# Fitting a nanobody to a response regulator receiver domain

The surface covered by this nanobody was a stretch of β-strand flanked by helices, with hydrophobic side chains in the middle and polar and charged ones around the rim. It belongs to a response regulator receiver domain-containing protein from Dyadobacter. Every structure and binding effect described here was predicted by computation, not measured.

Target sequence: MKIPPFEVAIVDDNALVRHATRYMLSNNNINIAFEAENGQDCIEKMQQSSQKPDIIVLDMEMPIMTGFQAAVILKKNWPLTKIIAFSGRDDSESIRDILAAGADFFLSKHSEPAAFISLVRSASGLV

Starting nanobody: QVQLVESGGGSVQAGGSLRLSCAASGSTSDIIFMAWFRQAPGKGREGVAVIAGRAQYRDAVKGRFTISQDNAKNTLYLQMNSLKPEDTAMYYCAAVGSGDVYAVGLPPELYQYWGQGTQVTVSS

In silico complex, binder last:
Amino acid sequence: MKIPPFEVAIVDDNALVRHATRYMLSNNNINIAFEAENGQDCIEKMQQSSQKPDIIVLDMEMPIMTGFQAAVILKKNWPLTKIIAFSGRDDSESIRDILAAGADFFLSKHSEPAAFISLVRSASGLV
Amino acid sequence: QVQLVESGGGSVQAGGSLRLSCAASGSTSDIIFMAWFRQAPGKGREGVAVIAGRAQYRDAVKGRFTISQDNAKNTLYLQMNSLKPEDTAMYYCAAVGSGDVYAVGLPPELYQYWGQGTQVTVSS
Repeated sequence: MKIPPFEVAIVDDNALVRHATRYMLSNNNINIAFEAENGQDCIEKMQQSSQKPDIIVLDMEMPIMTGFQAAVILKKNWPLTKIIAFSGRDDSESIRDILAAGADFFLSKHSEPAAFISLVRSASGLV
Repeated sequence: QVQLVESGGGSVQAGGSLRLSCAASGSTSDIIFMAWFRQAPGKGREGVAVIAGRAQYRDAVKGRFTISQDNAKNTLYLQMNSLKPEDTAMYYCAAVGSGDVYAVGLPPELYQYWGQGTQVTVSS
């Protein structure tokens, strides 16, 4: 019996980070729902999609609409979608602020690839 | 150096409630966040709930379990309501200290400190 598929959206303004994230997910057989370049782009794609992603990997510092602003909107409108905040700011205060904004989990941009994949799979509920 | 000691486990019939406690001692000012894990026989250790700013839960326990913490007493709690036989497991308290935070979530490999566990058994 196959593990039920789940889908991940990647939201980050940095094209190199999006590429690296896409590569890691694909190499681990994790489907990608969409990619977005900022919070506004993410919200528009969520509104247009008939099937919502299970997880959004959300950069916290983006132009146009920050990850903090996006997390509030996403949690209000699509509360079943899990949000993994993805941030280079990983001090204790930043982590607490990020989670308080509505992110379900946190991942440092300094993390090892194994931690990234483990967190994504855990967040999907398929661990 | 942080030491974690769980208590409050026991046997209960399905539909019942239990409250687990985890007392932290030692270098407790170094703790960044804490979580509850569980392990059923022959299975891997799985995250149940984590508290770091907000509480986060695995889907299977959401709405039934509540994680909370009393910082003045360095104590973590897990209130478990509407217990099911599937909740039968050894329950562990876990923590992450300062200087090693790369993720906050339910994977057990994120955690540095572990208690000895307390058994919860839920009968039909």

Numbering runs sequentially along each chain and follows no antibody scheme.

At the start, the binder's CDR3 lay along the target's strand, with Y102 and V104 making backbone hydrogen bonds to target S108 and F106. Binder V101 met I95 on one flanking helix, and binder P107 met S118, L119 and S122 on the other. CDR2 covered the region around target K82, L99, D104 and F105. Each variant was made from the best design so far, the current lead.

## 1. D59Q

With D59Q in CDR2, the binder was predicted to hold the target more firmly, and this variant became the current lead. The aspartate had formed a salt bridge with target K82, whereas the glutamine only grazed target G125. Elsewhere, binder F33 gained contact with target L99 as binder V104 lost it, and binder R54 traded a hydrogen bond to target G102 for a place beside the like-charged K75. Exposed salt bridges often contribute little, but these contacts do not clearly explain the gain.

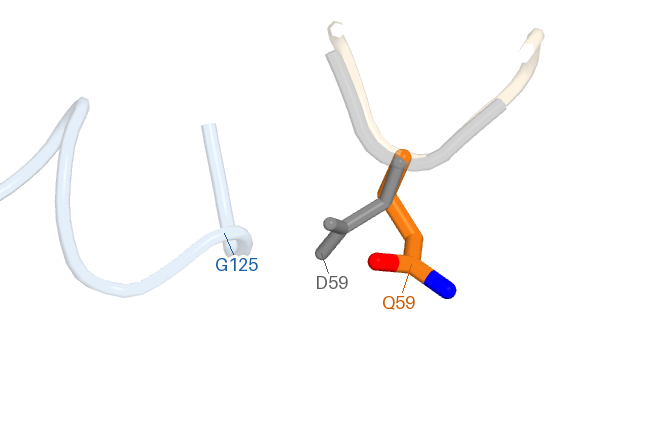
D59Q near target G125, with the old binder laid onto the new pose, the old side chain in gray, the new one in orange and the target in blue. Each close-up shows one of several predicted models, with close polar atoms joined by dashes; the text follows the consensus of the predictions, so the two can differ.

## 2. G53L/L106Y

Variant G53L/L106Y had far lower predicted affinity than the current lead. G53 in CDR2 had only brushed target L99, and L106 in CDR3 had done the same at target S122. With both enlarged, the binder could not be placed reliably. Crowding is a plausible cause, but neither swap can be blamed individually.

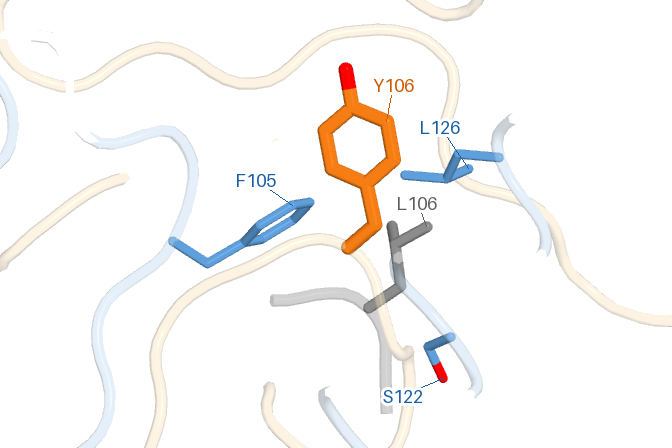
L106Y with target F105, S122 and L126.

## 3. A103P

A103P in CDR3 was a large loss for predicted binding. The alanine had rested against target L107, between the two binder residues that hydrogen-bonded to the strand. The proline variant yielded no trustworthy complex. Proline restricts the backbone, so I suspect it disturbed the geometry needed for that pairing.

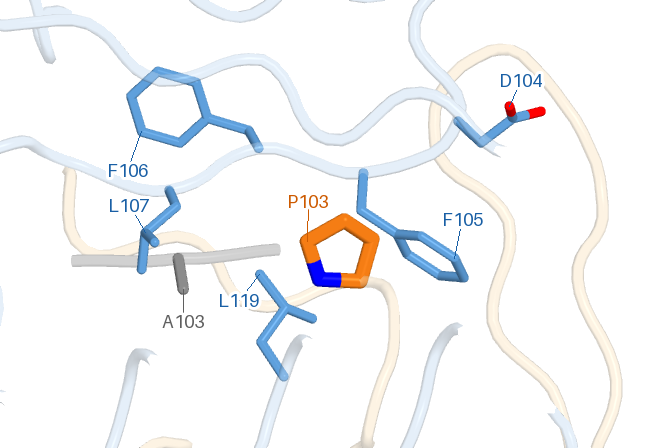
A103P laid onto the earlier design's pose, with target D104, F105, F106, L107 and L119.

## 4. P107S

For P107S in CDR3, modelled affinity was compromised. Proline had lain against S118, L119 and S122 of the target helix, while serine offered a hydrogen bond to S118 instead. Among other shifts, binder A103 lost its contact with target L107. A hydroxyl that water can satisfy equally well was probably poor compensation for the ring's nonpolar surface.

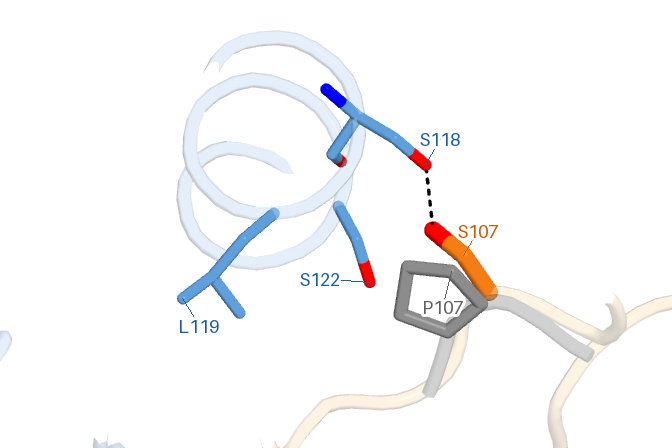
P107S with target S118, L119 and S122.

## 5. F33L

I'd call F33L in CDR1 a loser for predicted binding. The phenylalanine had reached I95 and L99 on the other target helix, but leucine made no lasting contact. New contacts from binder I32 to target I95 and binder Y57 to target V127 apparently did not compensate. Leucine is hydrophobic too, so reach or shape was the likely problem.

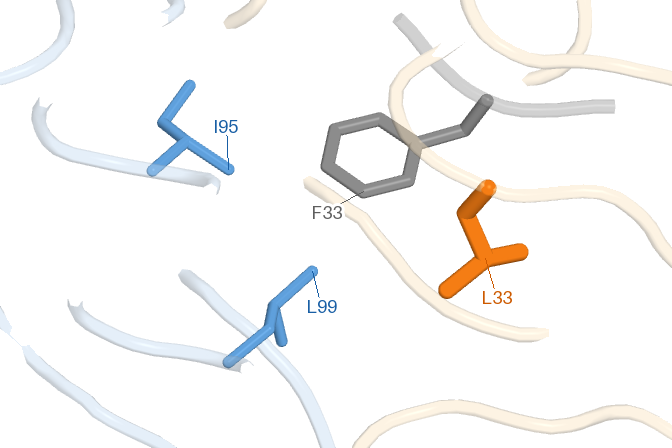
F33L with target I95 and L99.

## 6. G105S

The binder carrying G105S in CDR3 was computed to bind much more weakly than the current lead. Glycine had made glancing contact with target F105 and L119, and with serine no dependable binding arrangement emerged. There may have been no room for a side chain, or the loop may have needed backbone angles that favor glycine.

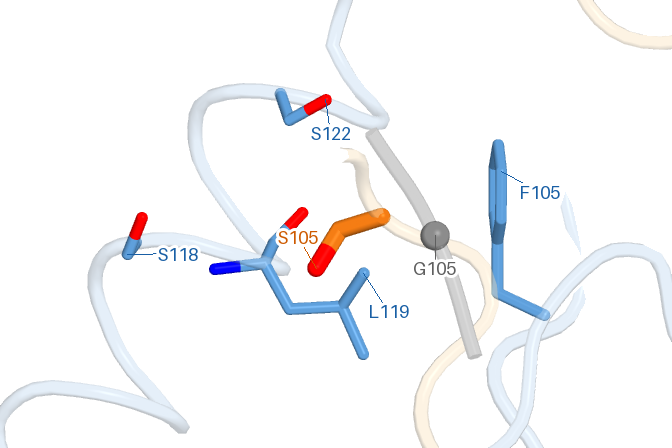
G105S laid onto the earlier design's pose, with target F105, S118, L119 and S122.

## 7. Q56W

With Q56W in CDR2, the modelled binder gripped the target more firmly, and the swap joined D59Q in the current lead. Glutamine had hydrogen-bonded to target K82 and D104 and touched F105. Tryptophan kept a hydrogen bond to D104 while spreading across target K82, D104, L126 and V127.

Binder Y57 also gained a backbone hydrogen bond to target V127, although binder F33 left target I95 and L99. The indole, a broad surface with its own hydrogen-bond donor, seemed well suited to this partly polar patch beside the target's C-terminus.

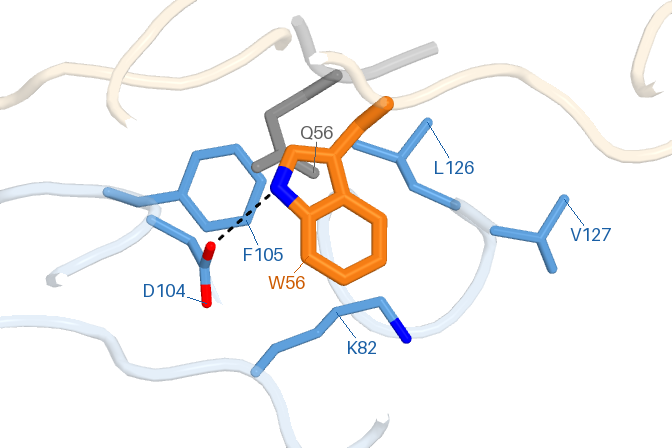
Q56W with target K82, D104, F105, L126 and V127.

## 8. Y102M

Variant Y102M, in CDR3, had higher predicted affinity than the current lead and replaced it. Like tyrosine, methionine made the backbone hydrogen bond to target S108 and lay against target loop residues H110 and S111. The new contacts appeared in CDR2, where binder R54 touched target K75, hydrogen-bonded to the T81 backbone and formed a salt bridge with D104. A flexible side chain may have let the binder settle differently, but the local contacts do not explain the gain.

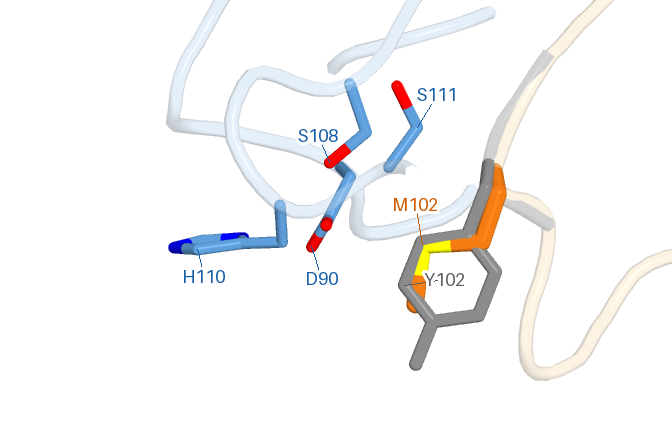
Y102M with target D90, S108, H110 and S111.

## 9. G53D

G53D in CDR2 was a heavy loss for computed binding. Glycine had just skimmed target K75, yet an opposite charge there left the binder without a credible placement. Both variants that replaced this glycine fared badly, which suggests a need for its small size or backbone freedom, though only this one isolated the position.

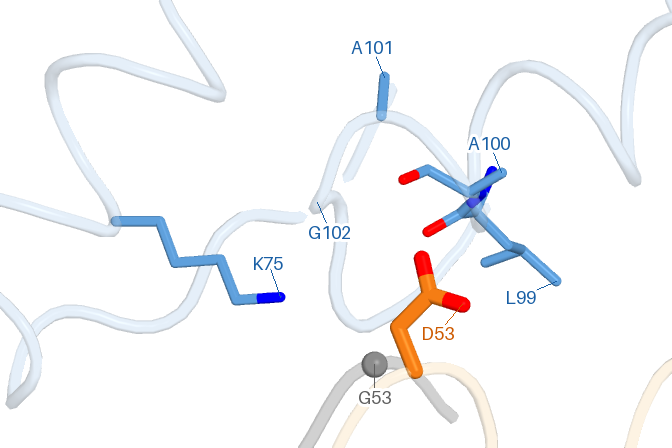
G53D laid onto the earlier design's pose, with target K75, L99, A100, A101 and G102.

## 10. D30K/A103E

For D30K/A103E, predicted affinity was severely compromised. In CDR1, position 30 stayed at the fringe of target R96 with either charge. In CDR3, alanine had lightly touched target F106 and L107, whereas glutamate reached target L119. Binder F33 and V50 also lost contact with target F105. A carboxylate among hydrophobic residues is my main suspect, but the two swaps were not separated.

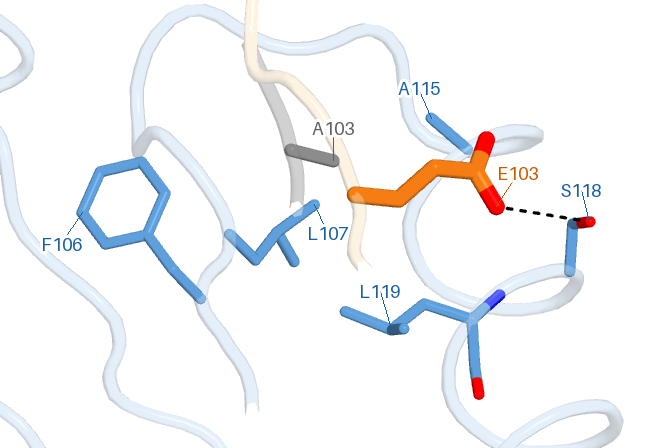
A103E with target F106, L107, A115, S118 and L119.

## 11. V101L

I'd rate V101L in CDR3 a loser for predicted binding, and by a wide margin. Valine and leucine both sat against target I95, so the contacts do not account for the drop. Valine's β-branching favors an extended backbone, which might have mattered just before the paired segment.

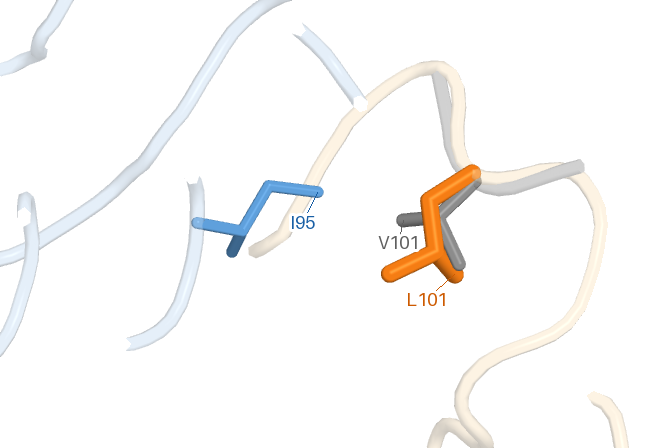
V101L with target I95.

## 12. A52I

The binder carrying A52I in CDR2 was expected to bind more strongly than the current lead, and the swap was kept. Alanine had scarcely reached target D104, while isoleucine pressed against target L99 and F105. Filling that hydrophobic space between helix and strand apparently outweighed the losses in CDR1, where binder S29 and I31 gave up backbone hydrogen bonds to target R96 and binder I32 left target S92.

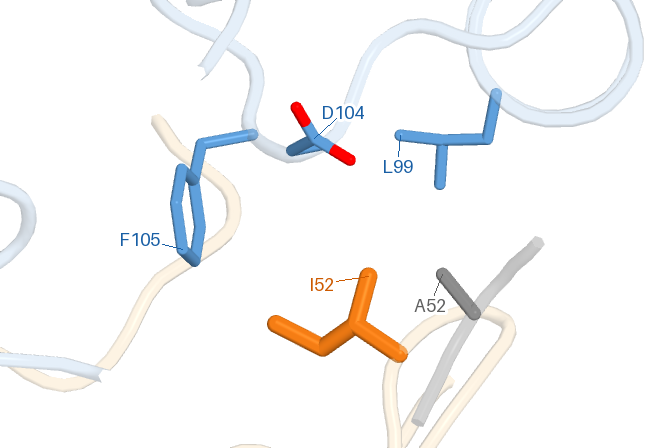
A52I with target L99, D104 and F105.

## 13. A103L

With A103L in CDR3, the binder was predicted to hold the target far less firmly. Alanine's contact with target L107 gave way to a leucine contact with target L119, the residue glutamate had also reached. Leucine is uncharged, so charge alone cannot explain this position's sensitivity. Taken together, the proline, glutamate and leucine variants suggest that it needed a small residue with an ordinary backbone.

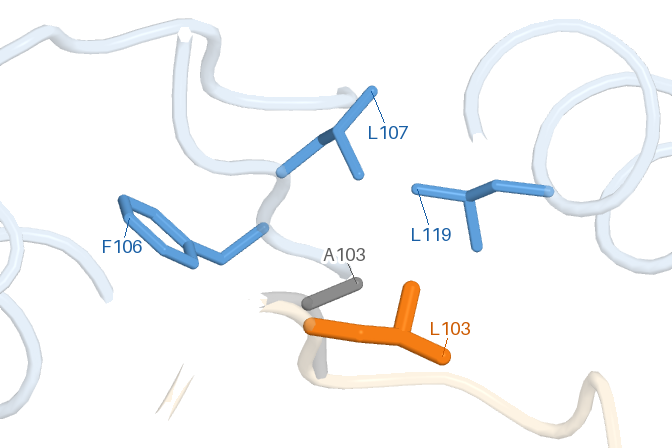
A103L with target F106, L107 and L119.

## 14. W56Y

Variant W56Y, in CDR2, had lower computed affinity than the current lead. Tyrosine retained the contacts with target D104, F105 and L126 and made a hydrogen bond to D104, but it lost target K82 and V127. The smaller ring probably could not span the whole patch.

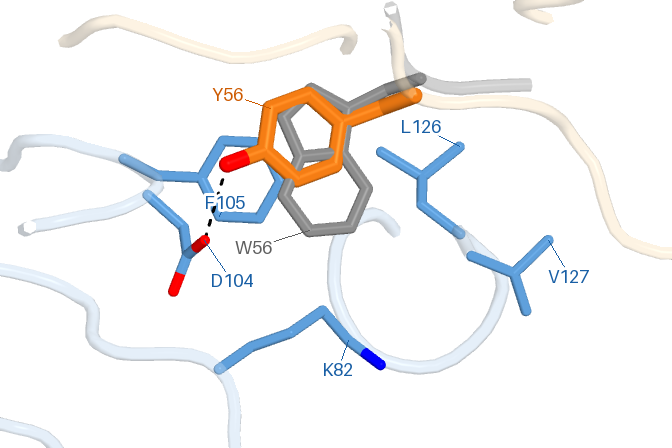
W56Y with target K82, D104, F105, L126 and V127.

## 15. W56M

W56M was a large loss for modelled binding. Like tyrosine, methionine kept target D104, F105 and L126 and lost K82 and V127, but it offered neither a ring nor a hydrogen bond, which may explain the steeper fall. Binder R54 gained a salt bridge to target D104 while also approaching the positive charge of target K75. The current lead kept its tryptophan.

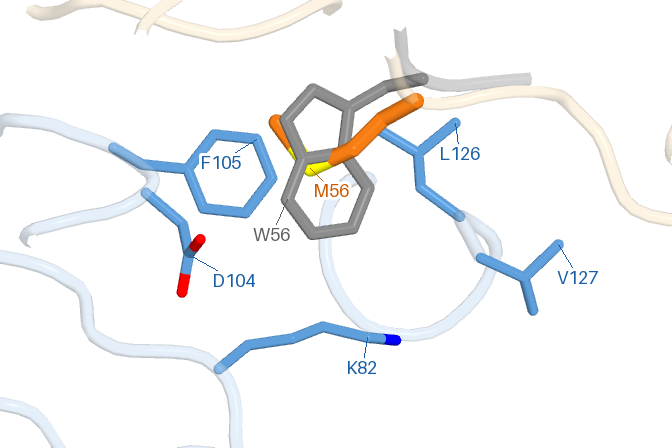
W56M with target K82, D104, F105, L126 and V127.

## 16. P107F/L110I

For P107F/L110I in CDR3, predicted affinity was improved, and both swaps were carried forward. Where proline had covered target S118, L119 and S122, phenylalanine covered A115, S118 and L119, and the backbone of binder L106 gained a hydrogen bond to target S122. Binder E109 lost its hydrogen bond to target S118, and binder M102 left target H110.

Binder position 110 made no persistent target contact before or after. The aromatic ring against the helix is therefore the likelier contributor, but no variant tested it alone.

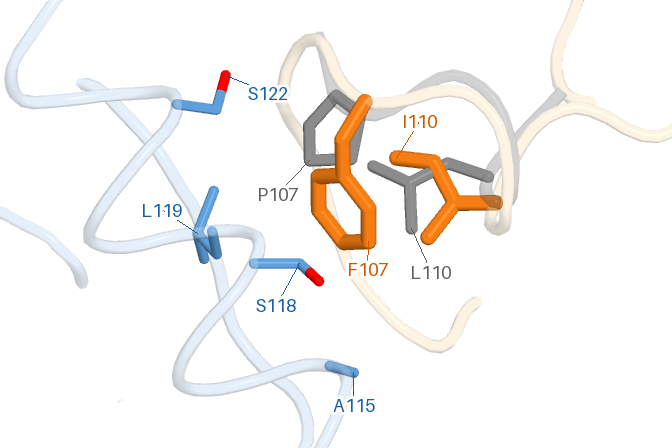
P107F/L110I with target A115, S118, L119 and S122.

## The final design and what the target wants

The best design overall carried A52I/Q56W/D59Q/Y102M/P107F/L110I. It was predicted to bind far better than the starting nanobody, and its interface was modelled with confidence.

Final sequence: QVQLVESGGGSVQAGGSLRLSCAASGSTSDIIFMAWFRQAPGKGREGVAVIIGRAWYRQAVKGRFTISQDNAKNTLYLQMNSLKPEDTAMYYCAAVGSGDVMAVGLFPEIYQYWGQGTQVTVSS

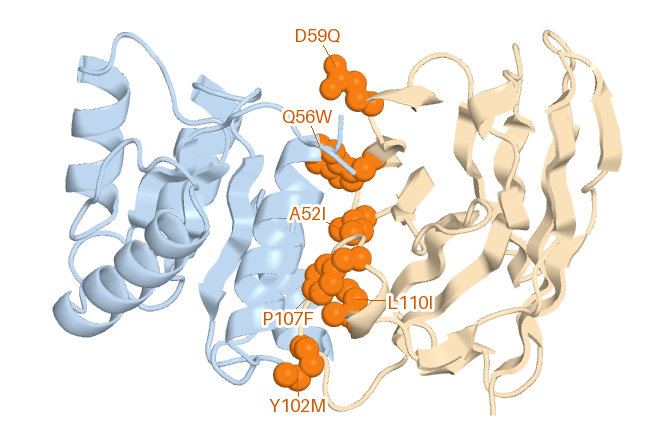
The whole final complex, with the target in pale blue, the binder in pale orange and the side chains that differ from the start as orange spheres.

The predictions favor a CDR3 that pairs with the target's strand, through the backbones of binder positions 102 and 104 against target S108 and F106. Around that pairing they favor valine at binder position 101, methionine over tyrosine at 102, alanine at 103 and glycine at 105.

Larger side chains are favored on either side. These are an isoleucine at binder position 52 against target L99 and F105, and a tryptophan at 56 spanning target K82, D104, F105, L126 and V127. Binder position 107 appears to want a nonpolar ring against the helix around target L119, with phenylalanine doing best in the company of L110I. At binder position 59, neutral glutamine is preferred to aspartate despite the lost salt bridge.

The predictions argue against replacing the binder's glycines at 53 and 105, putting bulk or proline at 103, using leucine at 101, or shrinking the side chains at 33, 56 and 107. On this surface, added hydrophobic bulk tended to help where it could reach a neighboring patch while leaving the strand pairing intact.